The target is an L-amino acid ligase C-terminal domain-containing protein from Chloroflexota, possibly just one domain of it. The site spans a glutamate-rich helix, the hydrophobic loop and strand that follow, and a second helix with polar and charged side chains.

Target sequence: MILRHAIGEEVQSVERDTYAAGVMMIPIPSAGMLKAVKGVEEAEAVPLITGVEITAQLHHLLVPLPEGASYLGFIFARGDTPEAVEEAIRQAHSRLHFEIRREIPVLSMR

Starting antibody Fv: VH: DVQLKQSGPGLVQPSQSLSITCTVSGFSLSSANMHWVRQSPGKGLEWLGVIYKKGEPHYNAAFISRLTISKDNSKSQVFFKMNSLQANDTGIYYCGRLDNGRGKNYWGQGTSVTVSS VL: DIQMTQTTSSLSASLGDRVTISCRASQDIKKYLNWYQQKPDGTVKLLIYYASSLLSGVPSRFSGSGSGTDYSLTISNLEQEDIATYFCQQEYSTSLTFGGGTKLEIK

Co-folded model of the target and the binder:
Amino acid sequence: MILRHAIGEEVQSVERDTYAAGVMMIPIPSAGMLKAVKGVEEAEAVPLITGVEITAQLHHLLVPLPEGASYLGFIFARGDTPEAVEEAIRQAHSRLHFEIRREIPVLSMR
Amino acid sequence: DVQLKQSGPGLVQPSQSLSITCTVSGFSLSSANMHWVRQSPGKGLEWLGVIYKKGEPHYNAAFISRLTISKDNSKSQVFFKMNSLQANDTGIYYCGRLDNGRGKNYWGQGTSVTVSS
Amino acid sequence: DIQMTQTTSSLSASLGDRVTISCRASQDIKKYLNWYQQKPDGTVKLLIYYASSLLSGVPSRFSGSGSGTDYSLTISNLEQEDIATYFCQQEYSTSLTFGGGTKLEIK
């Protein structure tokens, strides 16, 4: 899931006539434990990005859709056109790196 | 009223270090990424690096071995230190806020640096 | 690094002319291209961001265009205050780079 309500629904009336807005719900790419998140400040620096929020917690287990029900976070943008907003969001997403460690082996008793 | 004021020595001996302090007013450093750019006769405008609002630096690869950018949010100061200066490092060094998509583009007055041969 | 090339280093034109300054990137920069003006006194200011978005307070005679690797700054109806050097700069990469500049002189 790349974009939900990406265009034109950010504000009530007047501002919708003068700008585009978008959001990406950052998908979990693989199952495992989240060890690190890199590139957040680089992603926030992309022109037109208004925010990058990482909601996933370090050292917690990630479960991708459809089995899971959550995202790594959100990327928000605002600009003059839907195309510029979408490009900004994709650029910001490309700067993020999530270090995900595959399942930790269960030490059966031994 | 945004201001970026730079201080630091203007004449540097070869192989020595350059230190410049950029003092900002009119905004909080905790909400801004701060850039360093130089201008030299031989190379024009050259981006040197940034310190992001949360304190992580990112450097131009050509300078990473001898450049340190840091800051003190409580003093509203950004610090630039470059080691091992040579004659071709002569130029004008600027600090700047380059948040162009938000219309926040502000430059310091520049620090003229001469590396005597 | 992404190289930015302004092949014209110096340009002369008359008051009232329409002037176009070109900038080429070594790879697609997706319109993450800015135009700066540096006055003879050294003062630098942003004119245009994201290839074509005019900064507030910049005269409407300035315009930008382009996509991919090729970008242009156009100054219509040239005025005396437009004597300056114009630089393009990309911010597609986290490592920013500038073009070599185009010095504009008025005959």

Numbering is sequential along each chain, and binder residues are tagged VH or VL. All structures and binding effects here were predicted, not measured. Each variant was compared with the baseline, the best design up to that point.

## Variant 1: CDR-L3

With VL S93T and T94R in place, the target was predicted to be engaged worse than by the baseline. VL S93 had only grazed target R95, while VL T94 lay against target E42 and R95. No reliable pose emerged. An arginine beside R95 may have been repelled, though neither swap was tested alone.

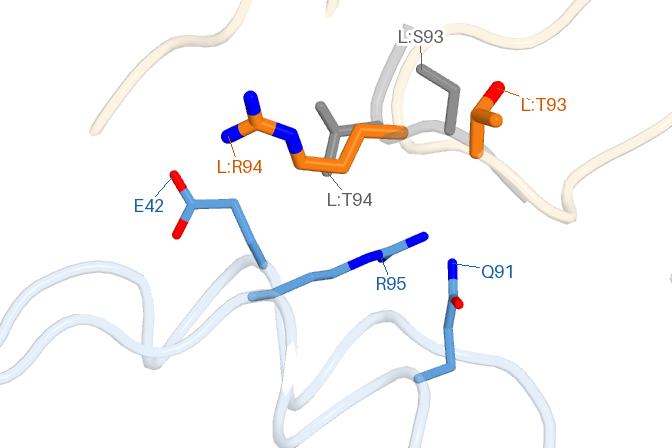
VL S93T and T94R near target E42, Q91 and R95, with old side chains gray, new ones orange and target residues blue. Dashes in these pictures mark polar contacts in a single prediction; the description keeps to bonds found in a majority of the models.

## Variant 2: CDR-H3 and CDR-L1

Predicted binding after VH R102T and VL Y32K fell sharply. VH R102 had hydrogen-bonded to the target's I49 backbone, and VL Y32 had covered target V46, P47, E87 and Q91. The complex could not be placed confidently. Threonine lacks arginine's reach and lysine lacks tyrosine's flat face, so either could have hurt.

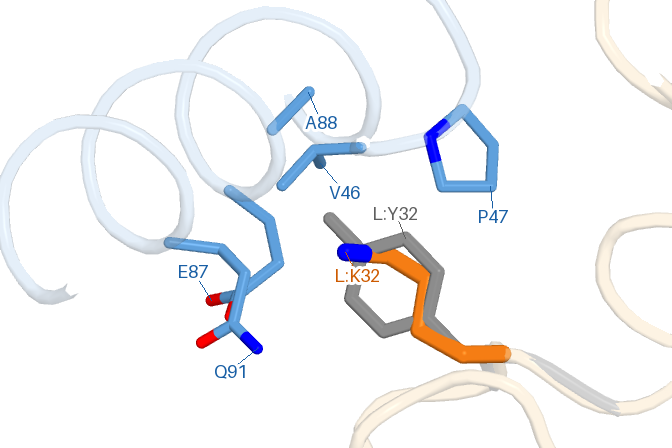
VL Y32K overlaid on the earlier pose, near target V46, P47, E87, A88 and Q91.

## Variant 3: CDR-L1 and CDR-L3

If I had to sum up the prediction for VL K30S and Y92W, it'd be "much worse". VL K30 had rested on target E87, and VL Y92 had leaned on Q91, with backbone hydrogen bonds to target Q91 and R95. The pose became uncertain, perhaps because tryptophan crowded those bonds or serine removed a helpful charge.

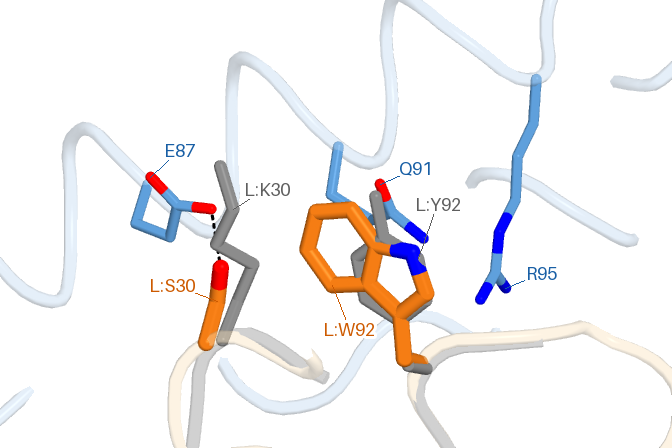
VL K30S and Y92W beside target E87, Q91 and R95.

## Variant 4: CDR-H2 and CDR-L3

Grafting VH Y52L and VL Y92W onto the baseline greatly loosened its predicted grip. VH Y52 had stacked against target E41 and E42, and no dependable pose remained. A second large drop with VL W92 cast suspicion on it, but losing the VH ring could also have mattered.

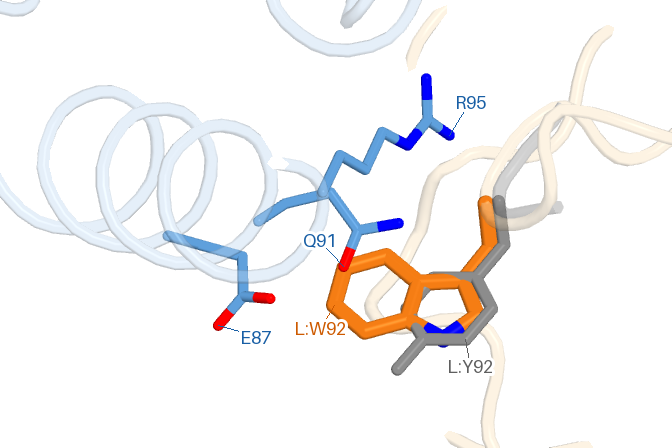
VL Y92W overlaid on the earlier pose, beside target E87, Q91 and R95.

## Variant 5: CDR-H3 and CDR-L3

The variant with VH R102S and VL T94N was predicted to bind more weakly than the baseline. VH S102 lost the bond to target I49, and VL N94 only brushed target E42 and R95. New CDR-H2 contacts, including a salt bridge from VH K54 to target E44, apparently did not compensate.

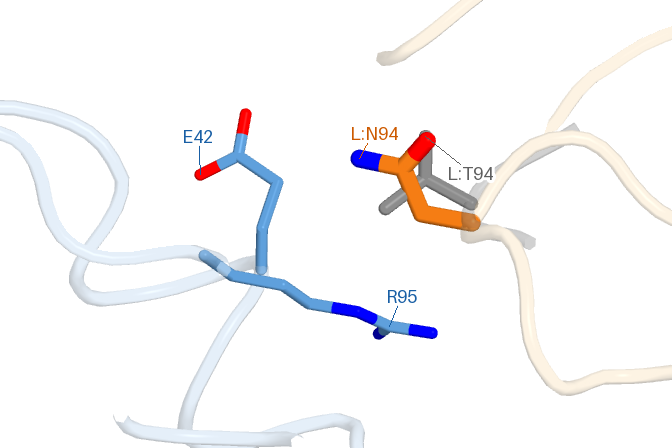
VL T94N beside target E42 and R95.

## Variant 6: CDR-H2, CDR-L1 and VL framework

With VH G55T, VL K30T and VL Y49H in place, modelled engagement was worse. VH G55 had skimmed target E41, VL K30 had touched target E87, and VL Y49 had no stable partner. Without a trustworthy pose the cause stayed unclear, although replacing a loop glycine can strain the backbone.

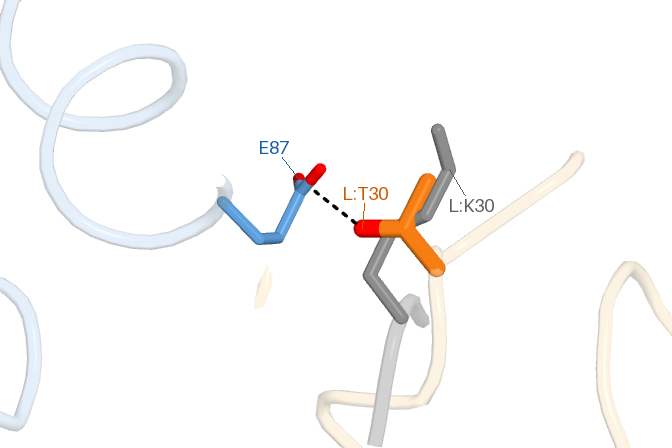
VL K30T next to target E87.

## Variant 7: CDR-H2 and VL framework

Predicted binding after VH K54R and VL Y49W improved. VH R54 kept lysine's packing and backbone hydrogen bond with target E41, and added a salt bridge to E44. VL W49 reached target P47 and L48, where tyrosine had made no lasting contact. VH E56 also gained a backbone bond to target E41.

Arginine suits a cluster of carboxylates, and a broad indole suits a hydrophobic loop, so both plausibly helped. This became the baseline.

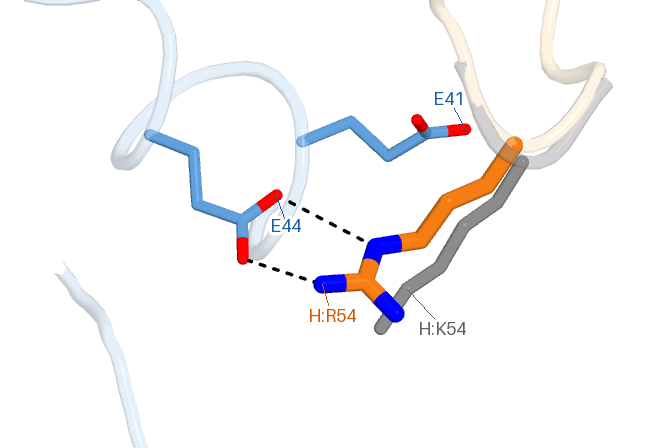
VH K54R beside target E41 and E44.

## Variant 8: CDR-H2 and CDR-L3

For VH Y52T and VL T94N, my summary of the prediction would be "far worse". VH Y52 had spanned target E41, E42 and A45, and VL T94 had met target E42 and R95. No convincing pose survived. VL T94N had accompanied a milder drop in variant 5, so I suspected the missing ring more.

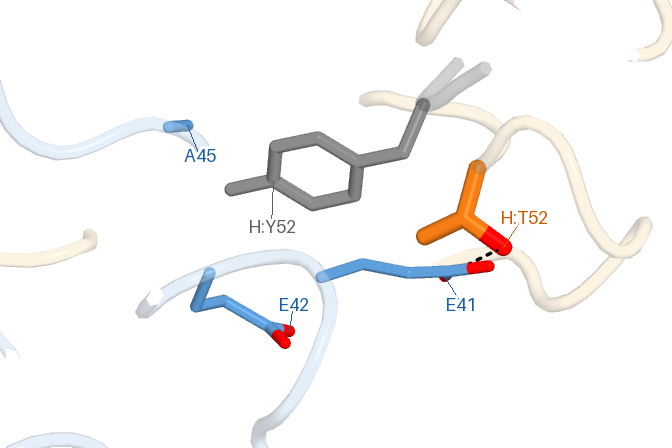
VH Y52T beside target E41, E42 and A45.

## Variant 9: CDR-H3 and CDR-L3

Adding VH N100T, VH R102F and VL Y92Q tightened the predicted grip. VH F102 traded the I49 backbone bond for packing on target L48 and T50, and VH T100 just reached target P47. VL Q92 kept its backbone bonds to target Q91 and R95, and replaced ring packing with another hydrogen bond to Q91. Nearby, VL Y32 left target V46 and hydrogen-bonded to E87.

The likely lesson was to put a ring against the hydrophobic stretch and an amide against the polar helix. All three swaps were carried forward, with the credit undivided.

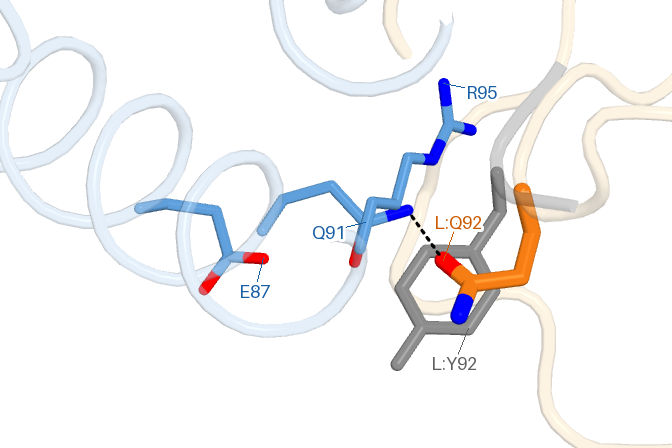
VL Y92Q beside target E87, Q91 and R95.

## Variant 10: CDR-L1 and VL framework

With VL Y32F and W49Y, the binder was predicted to hold about as strongly as the baseline. VL F32 lost the hydrogen bond to target E87 but packed on E87 and A88. VL Y49 gave up target P47, kept L48 and hydrogen-bonded to D80, while VL K31 formed a salt bridge with target E83. Gains and losses seemed to cancel, and the baseline stood.

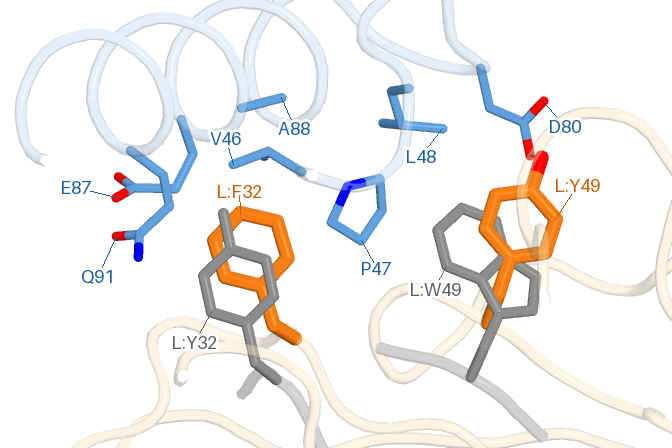
VL Y32F and W49Y among target P47, L48, D80, E87, A88 and Q91.

## Variant 11: CDR-H2 and CDR-L2

With VH E56K and VL Y50N in place, the target was predicted to be engaged better. VH E56 had made a backbone bond to target E41, but also brought like charges together. VH K56 instead packed on E41 and formed a salt bridge with target E42. VL N50 merely lost a faint touch on target E87, so the charge reversal was the likelier cause. Both swaps joined the baseline.

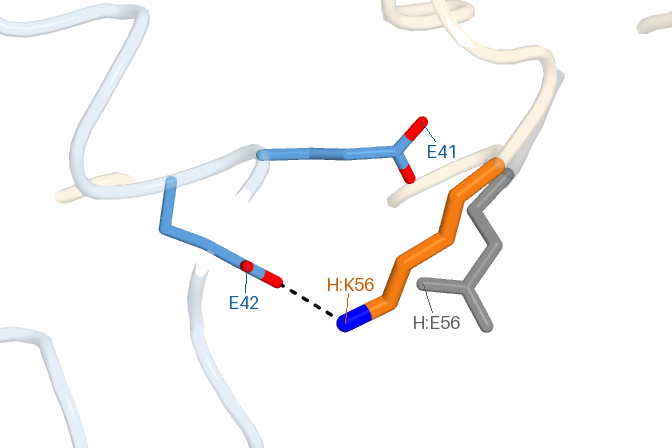
VH E56K beside target E41 and E42.

## Variant 12: CDR-H2 and CDR-L3

Computed binding after VH Y52N and VL E91V dropped steeply. Besides removing the ring from target E41, E42 and A45, this replaced a VL residue that had packed on target P47 and made a backbone bond to R95. No pose was credible, and either loss could have been responsible.

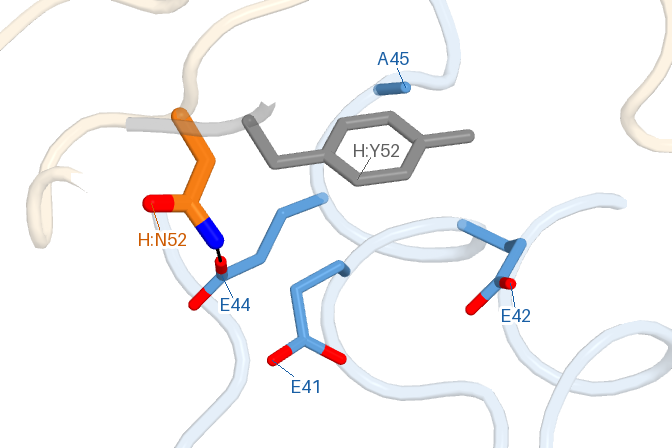
VH Y52N beside target E41, E42, E44 and A45.

## Variant 13: CDR-H2, CDR-H3 and VL framework

I'd sum up the prediction for VH Y52K, VH G101V and VL W49I as "much worse". VH Y52 had covered the acidic helix, VL W49 had packed on target P47 and L48, and VH G101 had grazed that same pair. The model found no firm pose. Two rings were gone and valine may have crowded the loop, so any help from lysine's charge was apparently outweighed.

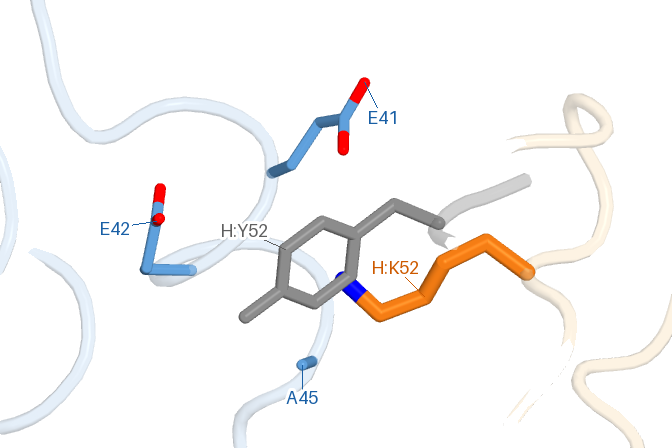
VH Y52K beside target E41, E42 and A45.

## Variant 14: CDR-H3 and CDR-L1

Putting VH F102L and VL Y32F into the baseline greatly weakened its modelled grip. VH F102 had lain across target L48, T50 and R78, whereas leucine made no steady contact. VH R54 also lost a hydrogen bond to the target's V52 backbone. VL F32 still packed well and had appeared in the neutral variant 10, which pointed toward the leucine. Hydrophobicity without the ring's reach seemed insufficient.

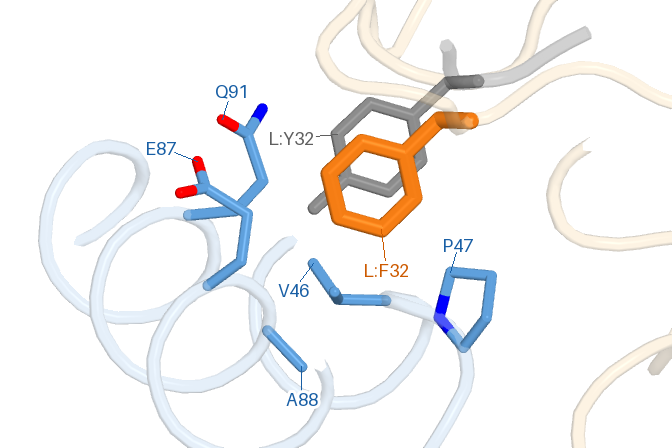
VL Y32F among target V46, P47, E87, A88 and Q91.

## Variant 15: CDR-H2 and CDR-H3

The variant with VH K56D and T100N was expected to bind more weakly. VH D56 made a backbone bond to target E41, but lost the E42 salt bridge and put negative charge beside E41 again. VH N100 lost the light touch on target P47, and VH F102 traded target R78 for I49. This fitted the charge preference inferred from variant 11.

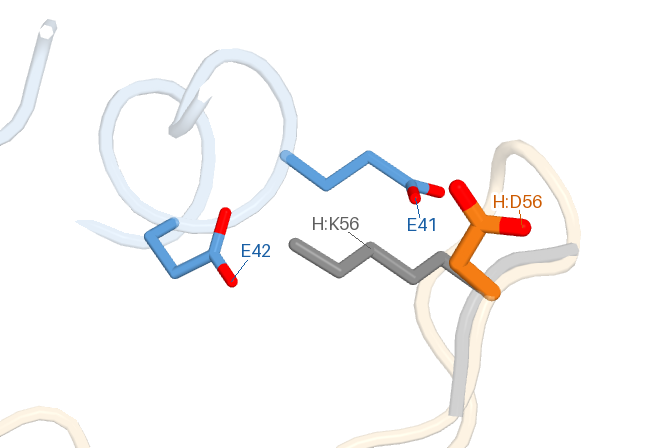
VH K56D beside target E41 and E42.

## Variant 16: CDR-H2 and CDR-L3

With VH Y52E and VL T94H in place, predicted engagement was far worse, and no pose could be trusted. Glutamate would have put acid against target E41 and E42 where a ring had been. Histidine may also have been too bulky for threonine's spot against target E42 and R95.

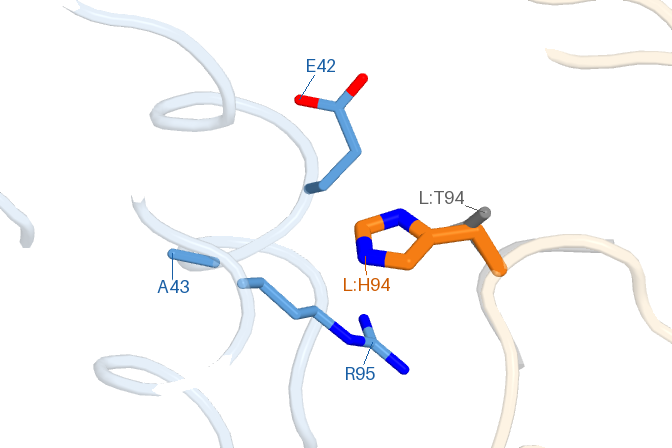
VL T94H overlaid on the earlier pose, near target E42, A43 and R95.

## What the predictions favored

The best design was variant 11, carrying VH K54R, E56K, N100T and R102F with VL Y49W, Y50N and Y92Q. It had a confidently modelled interface and was predicted to bind far better than the start.

Final design: VH: DVQLKQSGPGLVQPSQSLSITCTVSGFSLSSANMHWVRQSPGKGLEWLGVIYKRGKPHYNAAFISRLTISKDNSKSQVFFKMNSLQANDTGIYYCGRLDTGFGKNYWGQGTSVTVSS VL: DIQMTQTTSSLSASLGDRVTISCRASQDIKKYLNWYQQKPDGTVKLLIWNASSLLSGVPSRFSGSGSGTDYSLTISNLEQEDIATYFCQQEQSTSLTFGGGTKLEIK

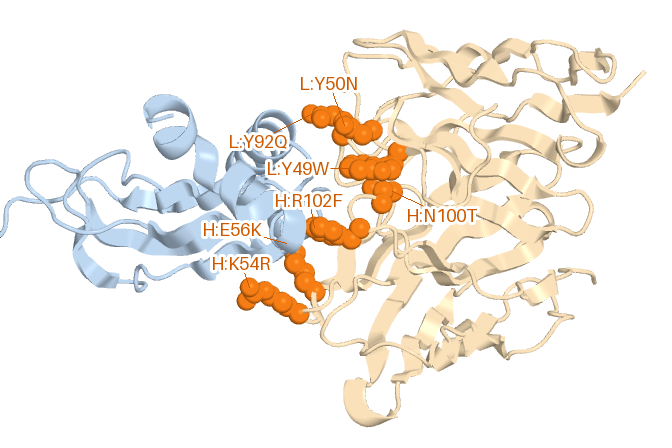
The whole final complex, with the target pale blue, the binder pale orange and side chains differing from the start as orange spheres.

Against target E41, E42 and E44, the predictions favored positive side chains at VH 54 and 56, beside a tyrosine at VH 52. Around target P47, L48 and T50, they favored aromatics: phenylalanine at VH 102 and rings at VL 32 and 49. At target Q91 and R95, they favored keeping the backbone bonds from VL E91 and Q92, with glutamine's extra hydrogen bond and a compact threonine at VL 94.

They argued against acid at VH 56, leucine at VH 102, tryptophan at VL 92, larger residues at VL 94 and, most consistently, replacing VH Y52. Since swaps always came in groups, each preference remained an inference.